The target is a DUF222 domain-containing protein from Zhihengliuella halotolerans, possibly a single domain of it.

Target sequence: MEAALLLNPETYVGLSPADRARVAAVVLAGAPDLIAGQDDEALIQGTRAAEYAGRHLDAFRIRNAGEVAVRSEKSWGDDRLSARLGCRTEIELLQRLTRLSYGQLKRRIALDTDTRPMISVSGAPVEPKFPHVAAALHQGRIDPETAALVTGMLNKVARRADPAMLDEAEAELVDAATGALAARLLRQ

Starting minibinder: MKRKELIKEFLKGLDEQEKKLEEKLEKLNDNSDSDDDDDDIEEERHAIEDQLDIIKPLKEVLKQL

This is the structural model for those sequences.
Amino acid sequence: MEAALLLNPETYVGLSPADRARVAAVVLAGAPDLIAGQDDEALIQGTRAAEYAGRHLDAFRIRNAGEVAVRSEKSWGDDRLSARLGCRTEIELLQRLTRLSYGQLKRRIALDTDTRPMISVSGAPVEPKFPHVAAALHQGRIDPETAALVTGMLNKVARRADPAMLDEAEAELVDAATGALAARLLRQ
Amino acid sequence: MKRKELIKEFLKGLDEQEKKLEEKLEKLNDNSDSDDDDDDIEEERHAIEDQLDIIKPLKEVLKQL
Repeated sequence: MEAALLLNPETYVGLSPADRARVAAVVLAGAPDLIAGQDDEALIQGTRAAEYAGRHLDAFRIRNAGEVAVRSEKSWGDDRLSARLGCRTEIELLQRLTRLSYGQLKRRIALDTDTRPMISVSGAPVEPKFPHVAAALHQGRIDPETAALVTGMLNKVARRADPAMLDEAEAELVDAATGALAARLLRQ
Repeated sequence: MKRKELIKEFLKGLDEQEKKLEEKLEKLNDNSDSDDDDDDIEEERHAIEDQLDIIKPLKEVLKQL
């Protein structure tokens, strides 16, 4: 009964994104100490569950990095988030917050640019640049490295391809990448 | 651009990236005899191998389309 409540998404609707991350950390803190006591099936299921949770965390981290970058764009002038916090750039601010390398943060920002929800000049919501990649990333179906490979291929042809053809190709690439990952895991 | 042309462009891009990664891996293997920081070299080797493990199956799936 208590586990069913904890797995119900409705339980968490009142939590901010930051509090959701804090809860996840608290829940996981003691879990490694319990692993040796599990039977084989529980160990296998926990291994799968941990990787699925990791892919959701990756999507969260990418969105955070991109939002910091959006709020630090030069069009904000002195109101740039990075400037208000005493940093010259969004990367400097992100490095202070995460302690990650410049290259890793640049990759997070680039992937977020291609997958985040967009807003038109009128304020209406617009689909992400690559909605099929965005959905796979958000749903924990694809890791960031594979997602970036797919967006990289799509970006190389985006200006030359018909939009409907590009959308269909994106869906096919995401399915292929998901299938290739699954096939690789099965061969192990 | 037609579907067949698009798939061909994707395969071309993957072939080029695979070749660059394999060349980089070969250079790292040649440098592994040095007494440099082997942990940094080994980490980069694993990253390249992980990318190749994604690229190769993806190429095979795209060839069937």

All the structures and effects on binding described here are computed by a prediction model, and none is measured in a laboratory.

## Leu58Arg and Val61Ala

Each variant is compared with the template, the best design so far, which at first is the starting minibinder. On the binder's second helix, Leu58 rests against the target's Ala176 and Ala177, and Val61 against Ala176. What happens with Leu58Arg and Val61Ala together?

Result: The variant ranks worse, and the model cannot place it reliably on the target. Alanines offer a charged side chain nothing to pair with, so Arg58 may be a poor fit, while Ala61 gives up nonpolar surface. Either swap could be responsible.

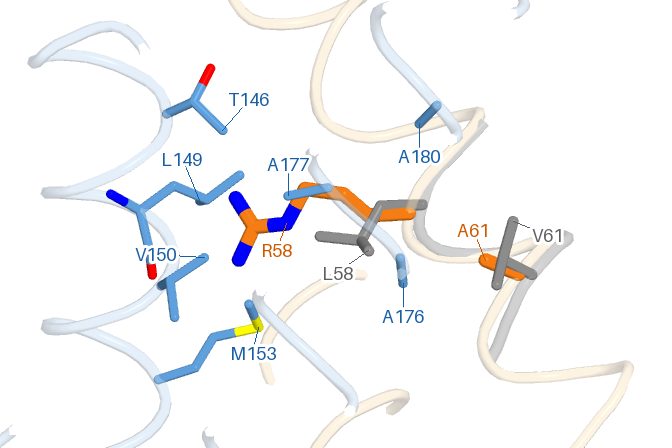
Leu58Arg and Val61Ala are laid onto the template's pose near target Ala176 and Ala177, with old side chains gray, new ones orange and target residues blue. These views use one predicted model apiece and draw its polar contacts as dashes; the description keeps to bonds found in a majority of the models.

## Ala47Lys

Binder Ala47, also on the second helix, has no consistent partner on the target. Does the long, positive side chain of Ala47Lys make a difference?

Result: The ranking holds level, and the template stays. Lys47 finds no partner either, which probably explains the indifference. Elsewhere, binder Arg3 loses touch with target Met165, at no evident cost.

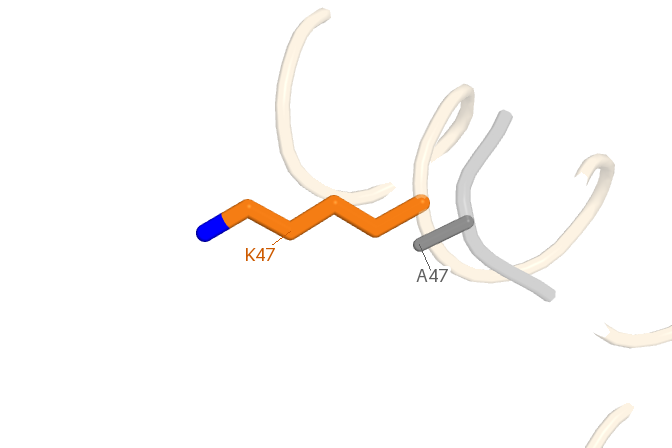
Ala47Lys is shown with no target residue close enough to draw.

## Arg3Gln and Ile55His

Arg3, on the binder's first helix, lies against target Met165 and forms a salt bridge with Glu172. Ile55, on the second, meets target Leu149. How does the design fare with Arg3Gln and Ile55His?

Result: The predicted effect is negative, and no dependable binding arrangement emerges. Glutamine cannot form a salt bridge, and histidine is a more polar neighbor for leucine, so both swaps are plausible causes.

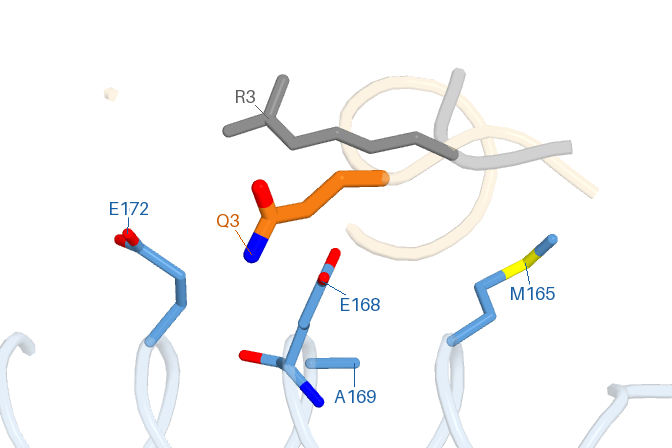
Arg3Gln is shown beside target Met165, Glu168 and Glu172.

## Gln51Ile

Gln51 sits on the binder's second helix without a lasting contact to the target. What does the branched, nonpolar side chain of Gln51Ile do here?

Result: This variant ranks about the same and is set aside. Ile51 does not engage the target, and the contact between binder Arg3 and target Met165 again drops out. Added hydrophobicity seems of little use without a surface to cover.

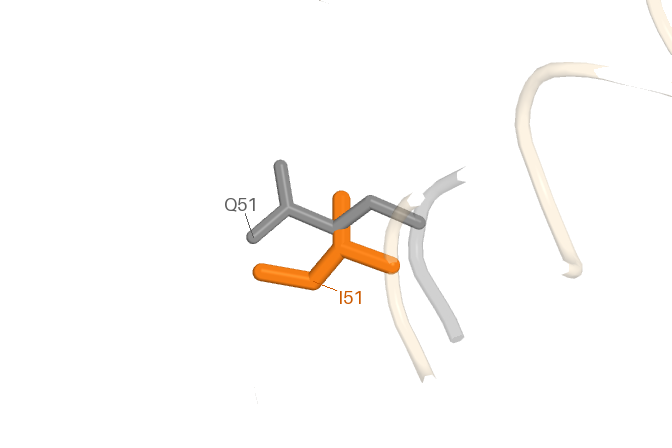
Gln51Ile is shown with no target residue within drawing range.

## Ile54Thr

Binder Ile54, on the second helix, only grazes target Thr146 and Leu149. Threonine keeps its branched shape but is smaller and carries a hydroxyl. Where does Ile54Thr rank?

Result: It ranks alongside the template, which is retained. Thr54 settles against target Thr146, while binder Arg3 parts from Met165. Position 54 appears peripheral enough in this template to accept some polarity.

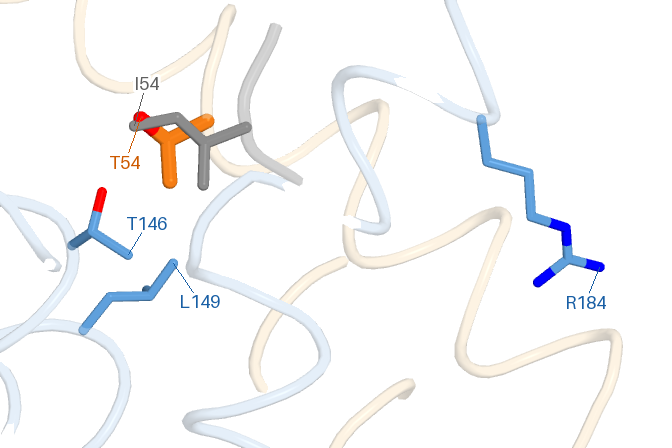
Ile54Thr is shown with target Thr146, Leu149 and Arg184.

## Phe10Leu and Val61Arg

Phe10, on the binder's first helix, spreads across a nonpolar patch made of target Met153, Leu154, Val157, Ala169 and Leu173. Val61 touches target Ala176. What follows from combining Phe10Leu with Val61Arg?

Result: The variant ranks far better and becomes the template. Leu10 covers less ground, meeting Met153 and Val157. Arg61 lies along target Glu172 and Ala176, donates a hydrogen bond to the Glu172 backbone, and forms salt bridges with Glu172 and Asp175.

Other binder residues adjust. Arg3 trades target Glu172 for Glu168, Leu6 trades Ala169 for Ala161, and Gln51 gains a hydrogen bond to Glu145. Arginine plausibly suits this site because its stem covers the alanine while its tip reaches the acids. Leucine may also seat more comfortably than the rigid ring, and the paired swaps leave the credit undivided.

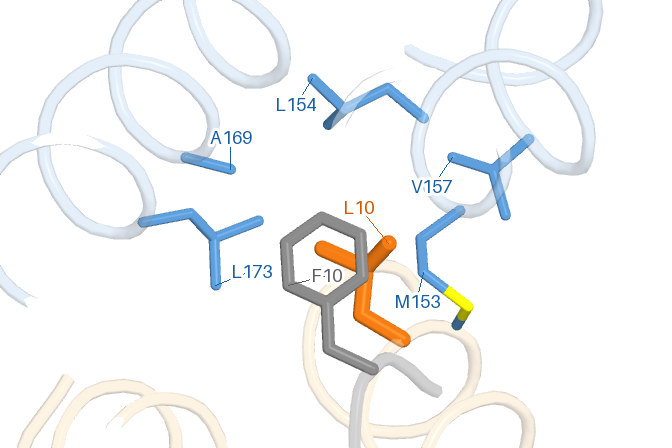
Phe10Leu is shown among target Met153, Leu154, Val157, Ala169 and Leu173.

## Pro57Val

Pro57 lies within the binder's second helix and touches target Ala180. How does the design respond to Pro57Val?

Result: The predicted effect is positive, and the swap is carried forward. Val57 reaches both Ala176 and Ala180. Binder Asp50 also comes against target Arg184, and Leu58 against Leu149. Valine restores the backbone hydrogen bond donor that proline lacks, so a more regular helix and better coverage of the alanines may both contribute.

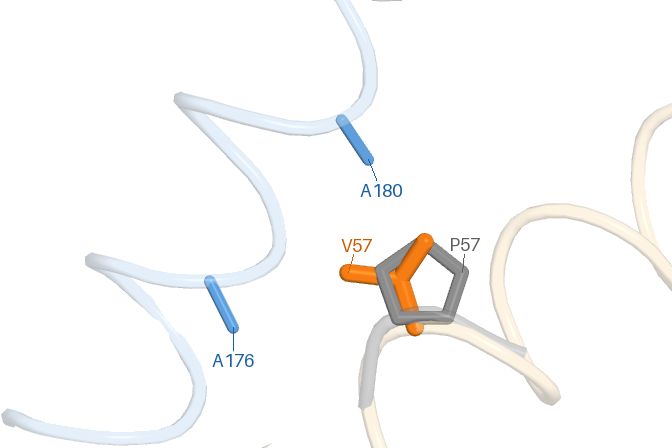
Pro57Val is shown facing target Ala176 and Ala180.

## Arg3Leu and Leu6Ala

Binder Arg3 now touches target Met165 and pairs with Glu168. One turn along the helix, Leu6 nestles among target Val157, Ala161 and Met165. What comes of Arg3Leu with Leu6Ala?

Result: The design ranks far worse, with its position on the target left uncertain. Leu3 cannot pair with an acid, and Ala6 is probably too short to fill the space leucine occupied. The share of each is unknown.

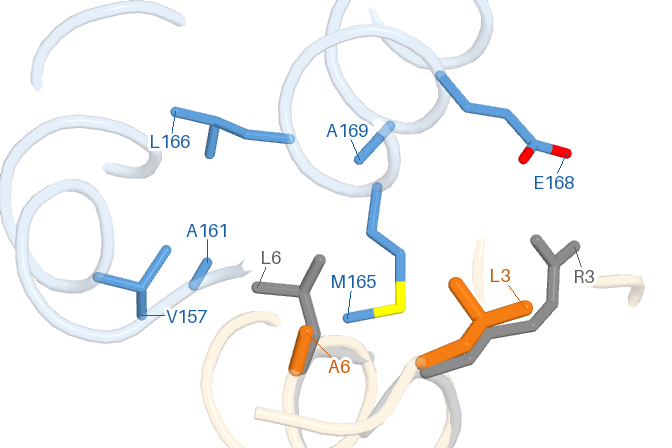
Arg3Leu and Leu6Ala are shown near target Val157, Ala161, Met165 and Glu168.

## Asp53Glu

In the current template, Asp53 on the binder's second helix forms a salt bridge with target Arg187. Asp53Glu keeps the charge and adds a methylene group. Does the length matter?

Result: The predicted effect is neutral, so Asp53 stays. Glu53 holds no regular contact with the target, suggesting that this salt bridge contributes little. Charge pairs exposed to water often do.

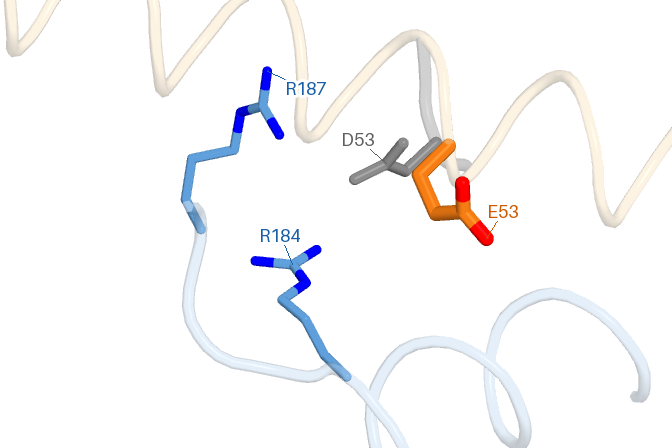
Asp53Glu is shown near target Arg184 and Arg187.

## Ile54Val and Leu58Met

Binder Ile54 now contacts target Thr146, Leu149 and Arg184, while Leu58 sits among Leu149, Leu173, Ala176 and Ala177. Ile54Val and Leu58Met both keep nonpolar side chains. How do they compare?

Result: The pair ranks far worse. Val54 faces Ala177 and Ala180 instead, and Met58 keeps its neighbors except Ala176. Binder Gln17 gains target Leu149, but Ile55 loses it, Leu10 loses Val157, and Glu9 loses its salt bridge with Arg160. Changes on both helices suggest that the whole binder shifts, so shape probably matters as well as hydrophobicity. Neither swap can be singled out.

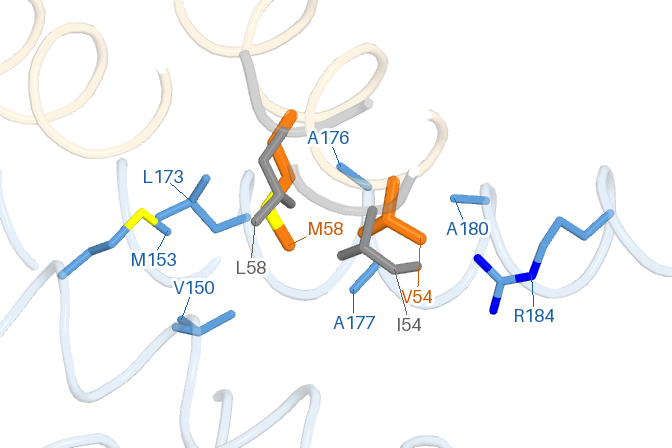
Ile54Val and Leu58Met are shown with target Leu173, Ala176, Ala177, Ala180 and Arg184.

## Leu10Lys

Binder Leu10 presently lies against target Met153, Leu154 and Val157. Lysine offers a long carbon stem ending in a positive charge. What is the effect of Leu10Lys?

Result: The predicted effect is strongly negative, and the model finds no convincing placement. This swap stands alone, so the loss traces to position 10. The likely reason is the cost of pulling a charge out of water into a nonpolar patch with no acid to balance it.

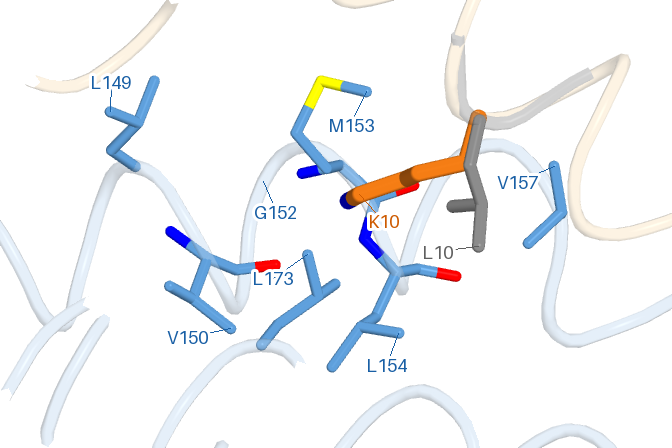
Leu10Lys is laid onto the template's pose beside target Met153, Leu154, Val157 and Leu173.

## Leu6His and Gln51Tyr

Binder Leu6 contacts target Val157, Ala161 and Met165, whereas Gln51 now only brushes Glu145. What happens when Leu6His and Gln51Tyr put a ring at each position?

Result: The variant ranks far worse and has no well-defined place on the target. Polar histidine among nonpolar neighbors is the likelier cause, since position 51 accepted isoleucine in an earlier template. A clash from the larger Tyr51 remains possible.

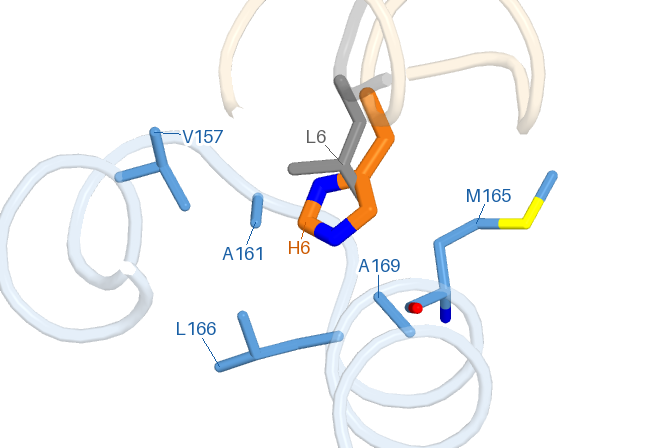
Leu6His is shown among target Val157, Ala161 and Met165.

## Arg3Lys

Binder Arg3 leans on target Met165 and pairs with Glu168. What changes when Arg3Lys replaces its guanidinium group with an amine?

Result: The ranking is essentially unchanged, and Arg3 is kept. Lys3 preserves both interactions. A long stem with a positive tip appears sufficient, which fits the losses with glutamine and leucine here, although each came with a second swap.

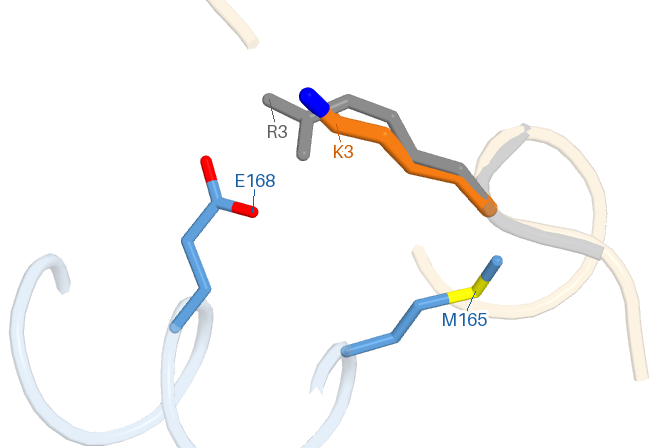
Arg3Lys is shown beside target Met165 and Glu168.

## Lys2Val and Arg61Tyr

Lys2, in the binder's opening loop, skims target Met165. Arg61 covers target Ala176, hydrogen bonds to the Glu172 backbone, and pairs with Glu172 and Asp175. How do Lys2Val and Arg61Tyr fare?

Result: The predicted effect is sharply negative, leaving the binder without a trustworthy docking position. Tyrosine cannot replace arginine's salt bridges. That seems the likelier explanation, given how little Lys2 touches, but the swaps are not tested separately.

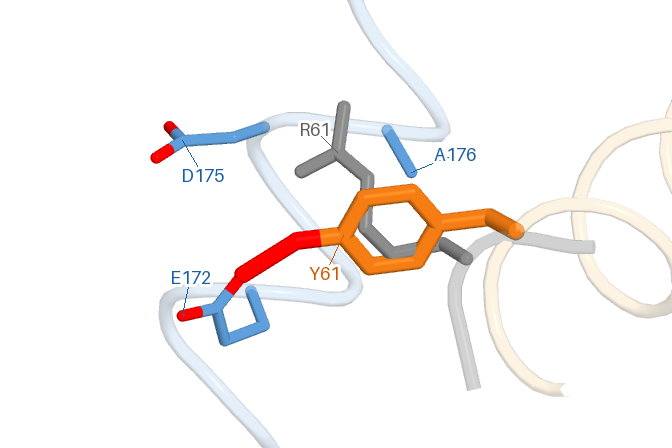
Arg61Tyr is shown with target Glu172, Asp175 and Ala176.

## Lys2Thr and Asp50Asn

Binder Lys2 makes only glancing contact with target Met165. Asp50, on the second helix, rests against target Arg184 and shares a backbone hydrogen bond with it. Lys2Thr and Asp50Asn each remove a charge, so where does this variant land?

Result: It ranks better and becomes the template. Thr2 still just skims Met165, and Asn50 keeps only faint contact with Arg184. Elsewhere, binder Met1 gains target Ala161, and Asp53 forms a salt bridge with Arg184. The swapped residues' own contacts do not explain the gain, which may come from these adjustments and cannot be assigned to either swap.

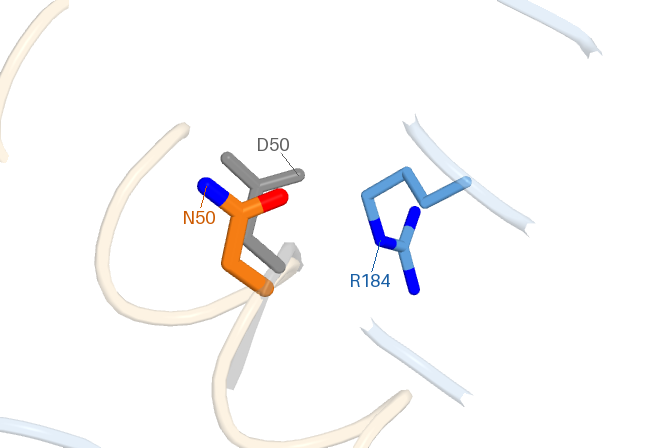
Asp50Asn is shown beside target Arg184.

## The overall best design

The best design carries Lys2Thr, Phe10Leu, Asp50Asn, Pro57Val and Val61Arg. It ranks far better than the start, and its interface is predicted with confidence.

Final sequence: MTRKELIKELLKGLDEQEKKLEEKLEKLNDNSDSDDDDDDIEEERHAIENQLDIIKVLKERLKQL

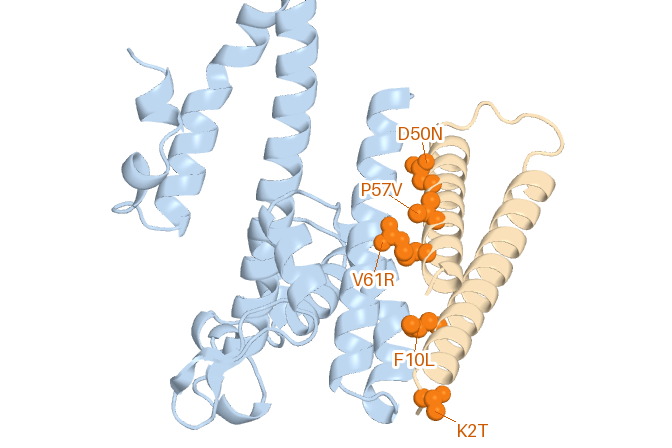
The final complex shows the target in pale blue, the binder in pale orange, and side chains that differ from the start as orange spheres.

## What this target wants from a binder

The predictions favor a nonpolar center built from both binder helices. On the first, Leu6 meets target Val157, Ala161 and Met165, Leu10 meets Met153, Leu154 and Val157, and Leu14 adds to the cover on Met153. On the second, Ile54 and Ile55 meet Leu149, Val57 meets Ala176 and Ala180, Leu58 meets Leu173 and Ala177, and Leu62 also meets Leu173.

Around this center, the predictions favor complementary charges: arginine at binder position 61 for target Glu172 and Asp175, and arginine or lysine at position 3 for Glu168. Binder Glu9 pairs with target Arg160, though it is never varied. Positions 47, 51 and 53 each tolerate the single swap tried.

The clearest things to avoid are lysine at position 10 and proline at 57. On the weaker evidence of paired swaps, the predictions also disfavor a small or polar residue at 6, loss of the positive charge at 3 or 61, and reshaping the side chains at 54 and 58 together.